Designing a minibinder against a HIT domain protein

A tryptophan on a loop near the end of the target chain marks this binding site, with acidic side chains and a group of histidines elsewhere on the same surface. The target is a HIT domain-containing protein from Hyphomicrobiales, and the binder is a miniprotein of 91 residues. All structures and binding changes here are computed predictions, not measurements.

Target sequence: MKTEGCAHCAGLNEDRLFEGPDLRVVLVHDTGFDGWCRVIWNDHVSELTDLDQSRRRAVLDAVIAVETALRAELDPWKINIASLGTGAPHLHFHIIPRFEDDPTFPDPVWLEPRRPSTRRLPDGFKERIRRQLAAALGADAA

Starting binder: GELTKAELANVLRFANRMDIGFLVPASPPSTHEYEDPGRGELPSPKVLALYARMREALRRGRRVYVEDFLSPSEREAFANVIALRQAEWRR

The predicted pose of the binder on its target:
């Protein structure tokens, strides 16, 4: 089900790291935090509990796969995982690598930046993440 | 408009973090001219004031787009920043 005016329903100009029948993983550029990923449910569903048990497991498996891949590639100080949606009430998770020199550390990424963003993703990052997600989540990799 | 290219790039970064919508230009072909304006810069007072306005609109439960807060010239400049960034990260 799609909802007019919902960017996650439209899915335009996304840099996709994984595409499945029910969900996708997107690399979000231009956040000030390198490696910020989203796991997005394809249909316009508001809450995790609107999904049946197997679909909830699929979402969380994808979140875990993304964290695993980001840790392997970036060795962050920590991974932040959040499902908010007050700006976009379409079910999605943020998976965000955190570094001591990132713009808001140790505060949440949503607070006012205190430092400039200086990190760059390694060469080949997207291809390696795509391979890792394909291996972890099955043959639906883009 | 008053906001510079670098300031509009920081507005883009804020919108991406906060899931605030913006109008995506038609996907242009990739180019070899890549820029990352405003990278390494803190938000200016004008940008911070804009953040506050957008956060207040969201707090009131309104669905808003970044463009709702920009002048016509700023909207054009913002669209150009978006297209520039898309050209850099698309392959």

The tryptophan is target W110, which meets R17 and M18 of the binder's first helix. A long binder loop and the second helix follow the target chain onward from there, while the third helix lies against target N13 to D15, H29 and D30. Each round makes mutations in the template, the best binder so far, and is judged against it.

Round 1 tests L12I+D19N+L48K, and predicted binding goes down. In the template, binder L12 rests on target D30 and binder L48 on target E112, while D19 in the binder loop forms a salt bridge with target R38 and hydrogen bonds with H92 and H94. Losing that charge pair may contribute, but the mutant has no reliable modelled pose, and the template stays.

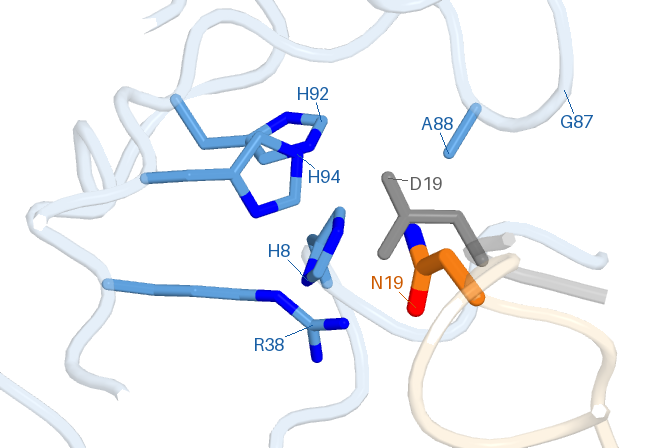
D19N near target R38, H92 and H94, with the old side chain gray, the new one orange and target residues blue. Only one of the repeated predictions is pictured each time, with dashes for its possible hydrogen bonds; a bond that most other predictions lack is treated as absent in the text.

In round 2, the L12F+R17S mutant should bind far less avidly than the template. Binder R17 lies across target T31, F33 and W36 and hydrogen bonds to the backbone of T31 and V109. Serine is probably too short to cover this patch, though the bulkier F12 may share the blame. The mutant cannot be placed with confidence.

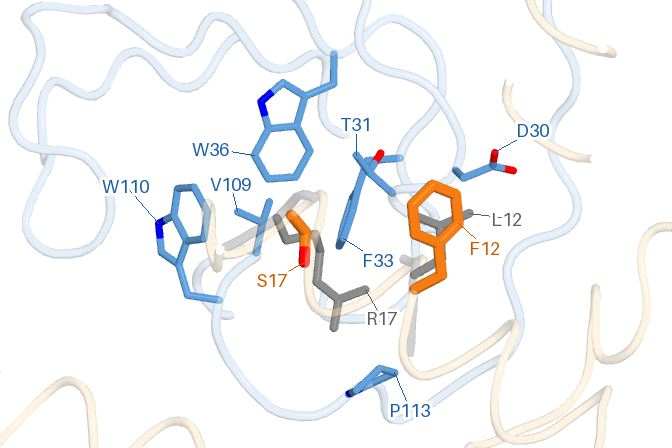
R17S and L12F with target D30, T31, F33, W36 and W110.

Given M18Y+Q86Y+W89H in round 3, predicted binding drops. Binder M18 normally touches target W110. On the third helix, Q86 meets target N13, and W89 spreads over target N13, E14, D15 and H29. Histidine offers less surface than tryptophan, a possible cost, but the new contacts are uncertain.

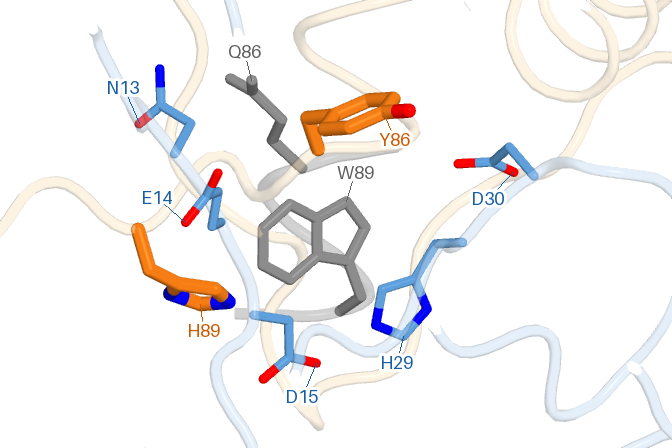
W89H and Q86Y laid onto the template's pose, beside target N13, E14, D15 and H29.

Round 4 brings L42P+W89R, and computed binding goes down sharply. L42 in the binder loop lies along target R114, R115 and P116. Proline would constrain that loop, and arginine replaces the broad ring of binder W89 with a flexible, charged chain. Either could explain why no dependable pose emerges.

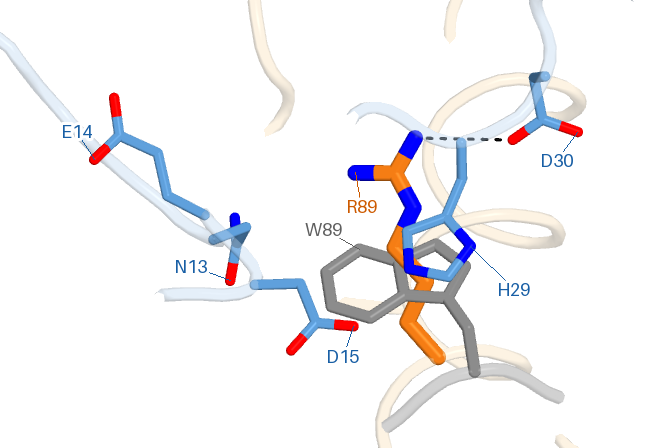
W89R with target N13, E14, D15 and H29.

The R13A+R63Q mutant of round 5 should bind about as well as the template. On the first helix, A13 keeps the arginine's contact with target T31 and gives up D30. Binder loop position 63 only grazes target G5 before and after. Neither arginine seems essential, but without a gain the starting design remains the template.

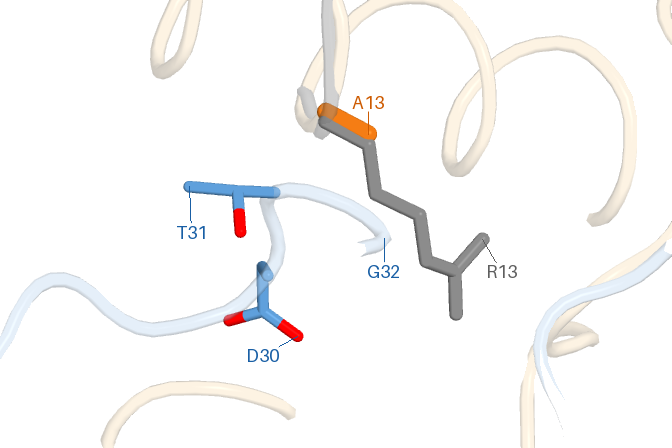
R13A with target D30, T31 and G32.

Given L12R+R63L in round 6, modelled binding drops steeply. An arginine beside target D30 might seem a natural charge partner, yet the mutant finds no convincing pose. Since binder R63 hardly meets the target, the loss of leucine packing at position 12 is the likelier cause, although the two are not tested apart.

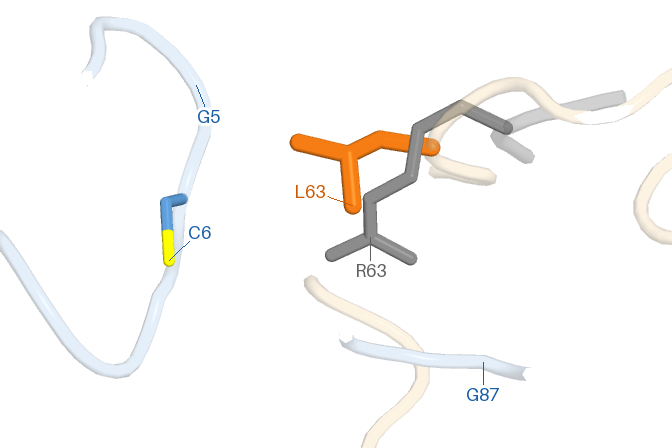
R63L with target G5, C6 and G87.

Round 7 tries P43Y+R85K, and predicted binding goes down. Binder P43 sits against target P113, and R85 on the third helix both packs against target D30 and pairs with its charge. Lysine keeps the charge without arginine's flat, branched tip, while tyrosine adds bulk and may loosen the loop. With the pose unresolved, neither can be singled out.

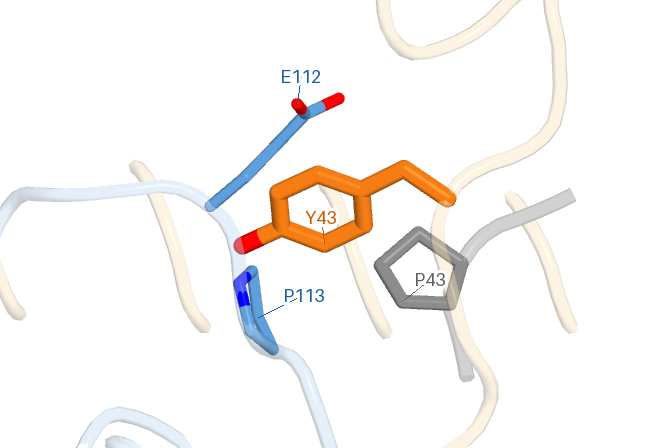
P43Y with target E112 and P113.

In round 8, the R13N+W89T mutant should bind less avidly than the template, and its placement is uncertain. Binder position 13 has already tolerated a small residue, so suspicion falls on threonine, which can cover little of the surface from target N13 to D15 and H29.

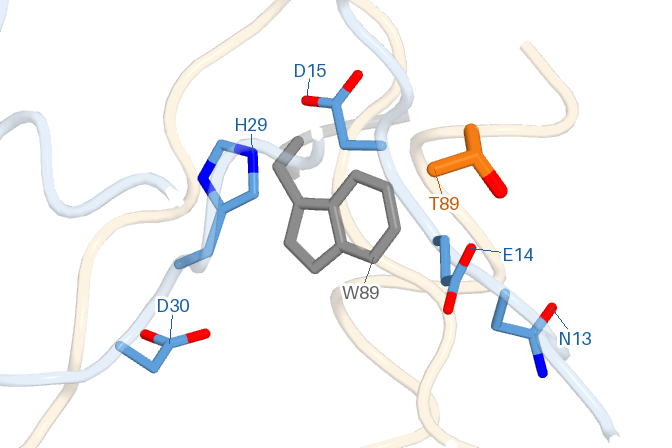
W89T laid onto the template's pose, beside target N13, E14, D15 and H29.

Given R13S+R85K+W89Y in round 9, expected binding drops, again without a trustworthy pose. The third-helix mutations are conservative, keeping a positive charge for target D30 and an aromatic ring for the patch around target H29. Shape may matter here as well as chemical class, though S13 could also contribute.

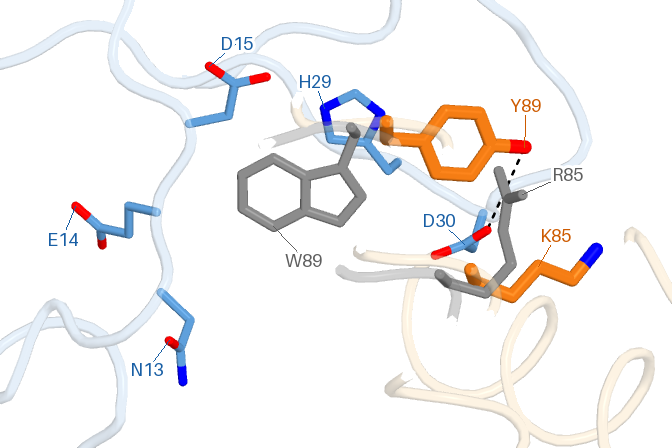
W89Y and R85K with target N13, D15, H29 and D30.

Round 10 tests R13A+L23D, and predicted binding goes up. Binder A13 again touches only target T31, and binder D36 no longer sits close to the like charge of target D30. Both changes also occur in round 5 without a gain, which hints at a role for L23D. That loop position makes no lasting target contact as either residue, so the contacts do not explain the improvement. This mutant becomes the template.

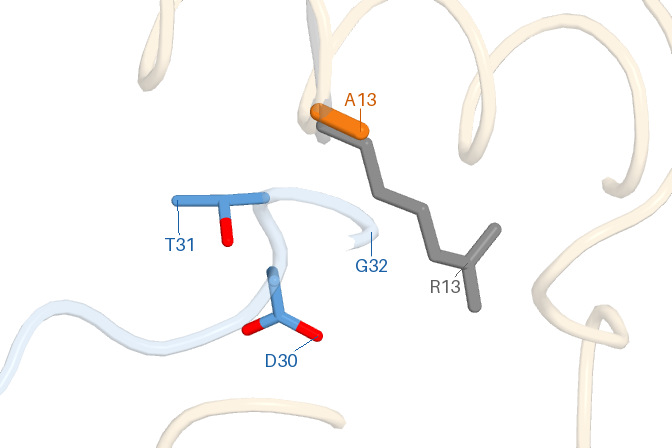
R13A beside target D30, T31 and G32.

The P43S+R63F mutant of round 11 should bind less avidly than the new template. Binder S43 trades packing against target P113 for a hydrogen bond to E112. Binder R63, which in this template hydrogen bonds to the backbone of target G5, gives way to a ring resting on G5 and C6. Losing that bond may matter, as may losing a backbone bond between binder G40 and target S117. The pair is not kept.

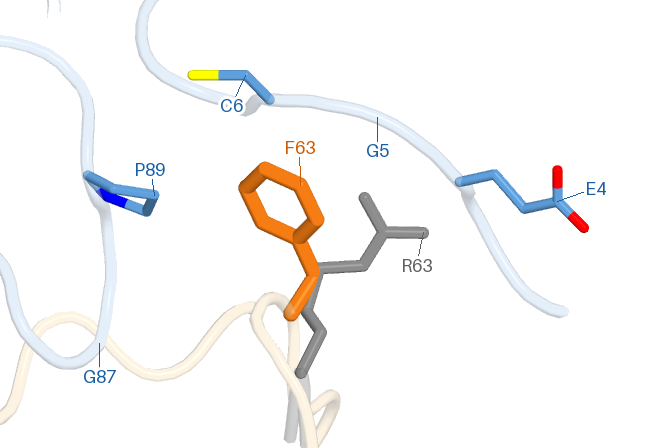
R63F with target E4, G5 and C6.

Given F22Y+P43S+Y51K in round 12, predicted binding rises. On the second helix, Y51 only brushes target E112, whereas K51 packs against it and forms a salt bridge, as binder R55 loses its own bridge to that glutamate. Binder S43 again hydrogen bonds to E112, and binder position 22 has no steady contact before or after. A positive charge and a hydroxyl both suit a carboxylate and plausibly account for the gain, though no mutation is isolated. All three enter the template.

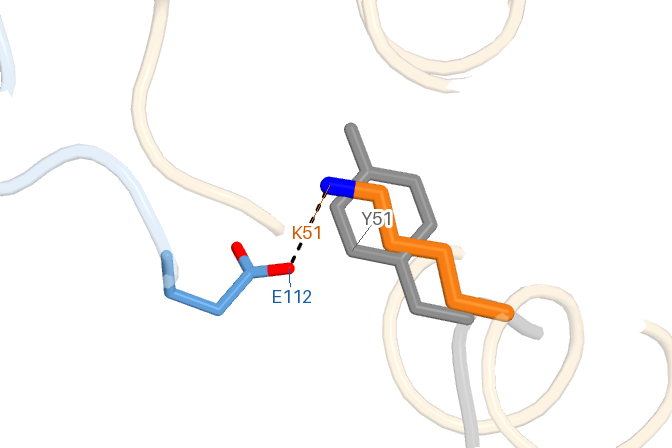
Y51K with target E112.

Round 13 brings R17I+M18L, and computed binding goes down. Binder I17 still covers target T31, F33 and W36 and also packs against V109 and W110, but the hydrogen bonds to T31 and W110 disappear. Binder L18 scarcely reaches target W110, where methionine rests in the template. Hydrophobic contact alone seems a poor substitute for the original pair.

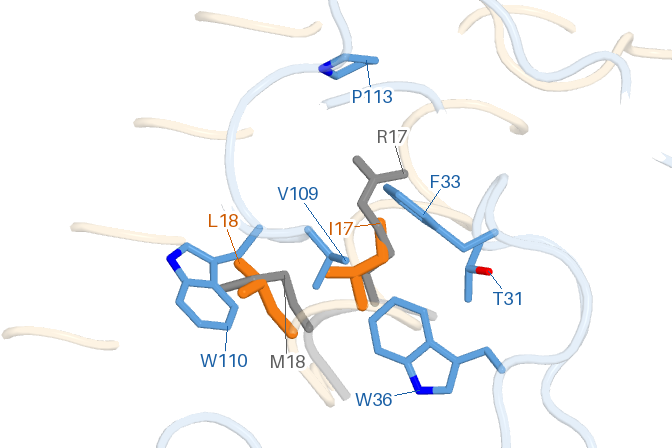
R17I and M18L with target T31, F33, W36, V109 and W110.

In round 14, the D19Y+L58M mutant should bind more avidly than the template. Binder Y19 gives up the aspartate's salt bridge to target R38 and hydrogen bond to H92, keeps contact with A88, and extends to A7 and H8. On the second helix, position 58 goes from a glancing touch on target G87 to no steady contact. The tyrosine is thus the likelier contributor, perhaps because it adds packing without the cost of stripping water from a charge. Both mutations are carried forward.

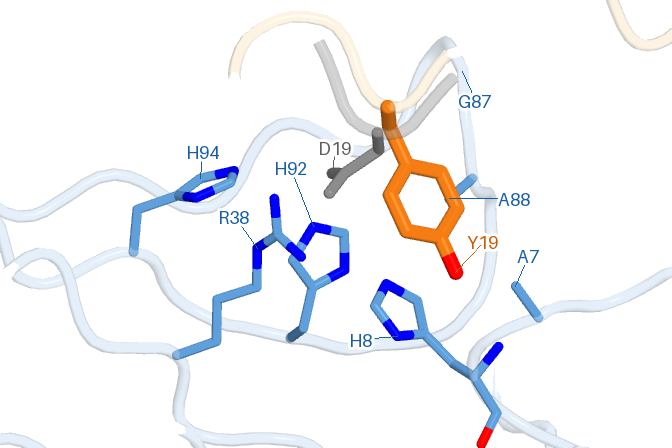
D19Y with target A7, H8, R38, A88 and H92.

Given A13V+R17E in round 15, modelled binding drops steeply, and no reliable pose remains. Glutamate shortens the binder side chain that spans target T31, F33, W36 and P113, and puts a negative charge in a region that includes target D30 and D34. Valine, less comfortable in a helix than alanine, may add to the damage.

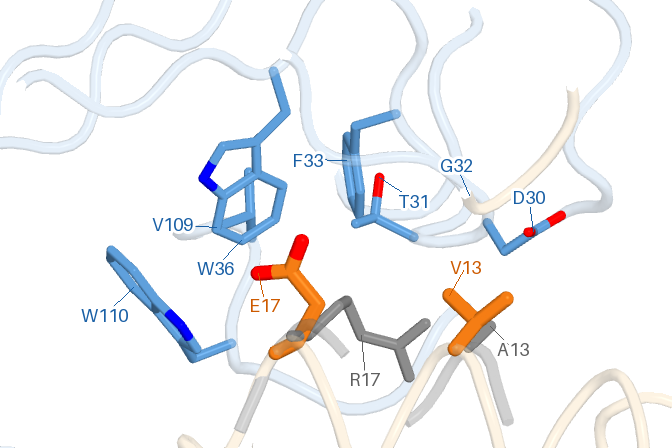
R17E and A13V laid onto the template's pose, beside target T31, F33, W36 and W110.

Round 16 tries R17L+Y19A, and predicted binding goes down sharply. Binder L17 touches target W36, V109 and W110 and keeps the backbone bond to W110, but loses T31, F33 and P113. Binder A19 abandons target A7, H8 and A88 and merely brushes R38. Thinning neighboring patches together probably explains the large loss.

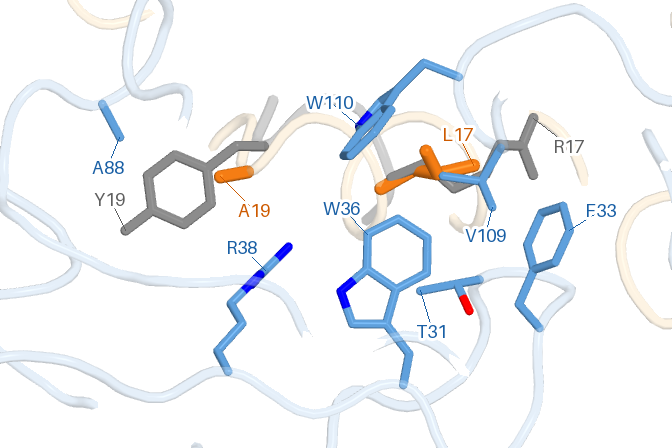
R17L and Y19A with target W36, R38, A88, V109 and W110.

The R17L+R39Y mutant of round 17 should bind far less avidly than the template. Binder L17 retains only packing against target T31 and W36, and binder M18 leaves target W110. In the binder loop, Y39 rests on target T31 and G32 in place of the arginine's salt bridge to D34. New hydrogen bonds from binder Y19 to target R38 and H92 apparently do not compensate.

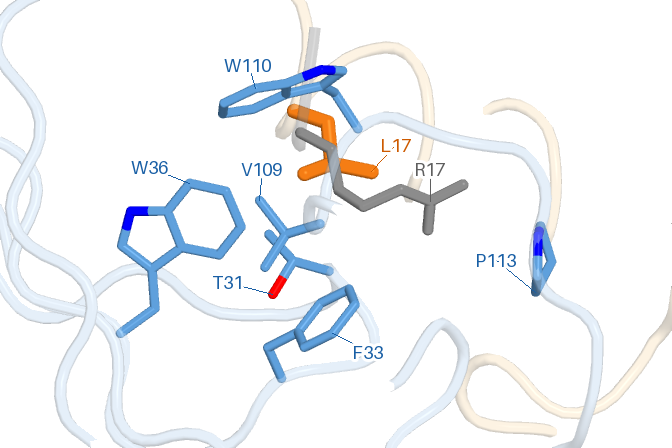
R17L with target T31, F33, W36 and W110.

Given Y19Q+L42F in round 18, expected binding stays about level. Binder Q19 replaces the tyrosine's contacts with hydrogen bonds to target H8 and H92 and packing against R38. Binder F42 keeps target R114 and R115 but loses P113. The histidine region seems to accept a neutral polar partner as well as a ring, unless the two mutations offset each other. The template is unchanged.

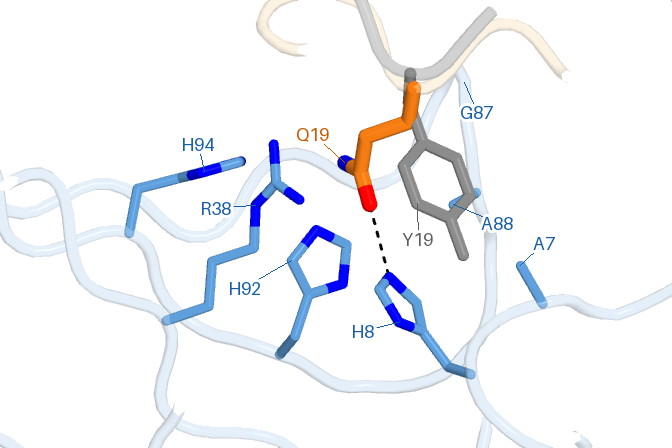
Y19Q with target A7, H8, R38, A88 and H92.

Round 19 tests R17E+R39K, and predicted binding goes down sharply. Binder E17 still lies on target T31, F33 and W36 and keeps the backbone bond to W110, but it bonds to the backbone of G32 instead of T31 and misses P113. Binder K39, though positive, loses the salt bridge to target D34. Charge reversal and a lost ion pair beside an acidic loop are plausible causes, and neither mutation is kept.

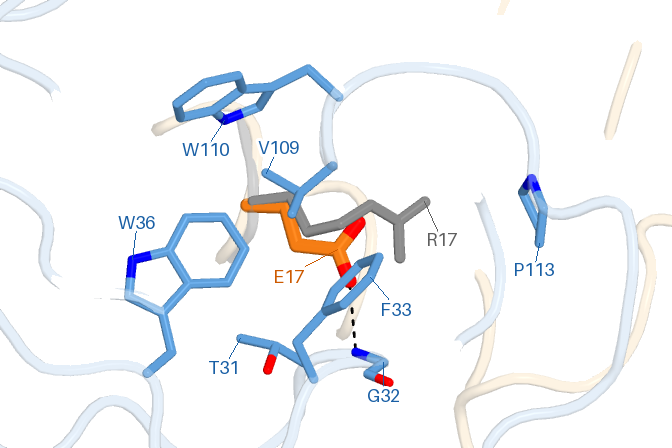
R17E with target T31, G32, F33, W36 and W110.

The best design is the template from round 14, which carries R13A+D19Y+F22Y+L23D+P43S+Y51K+L58M. It is predicted to bind far better than the starting design, and its interface is modelled with confidence.

Final binder: GELTKAELANVLAFANRMYIGYDVPASPPSTHEYEDPGRGELSSPKVLALKARMREAMRRGRRVYVEDFLSPSEREAFANVIALRQAEWRR

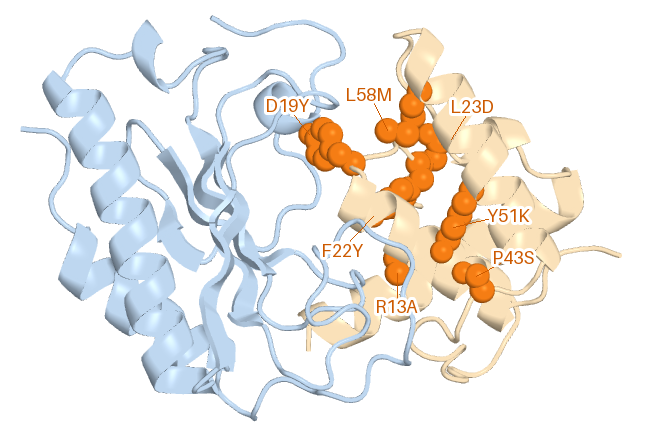
The final complex, with the target pale blue, the binder pale orange and side chains that differ from the start as orange spheres.

The predictions favor a binder centered on the end of its first helix. Arginine at position 17 combines a long surface for target T31, F33 and W36 with hydrogen bonding to the target backbone. Every mutant that replaces it fares worse, although each also carries another mutation. Beside it, binder N16 bonds to the backbone of target H29 and D30, binder M18 rests on target W110, and binder L12 on target D30. Alanine suffices at binder position 13, and position 19 suits tyrosine, with glutamine a possible alternative.

Around this center, the predictions favor partners for the target's acids: binder R85 for D30, binder R39 for D34, and binder K51 with S43 for E112. They also favor a broad tryptophan at binder position 89, over target D15 and H29. As far as combined mutations can show, the things to avoid in the binder are a short, acidic or purely hydrophobic residue at 17, replacement of L12 or W89, and lysine in place of arginine at 39 or 85.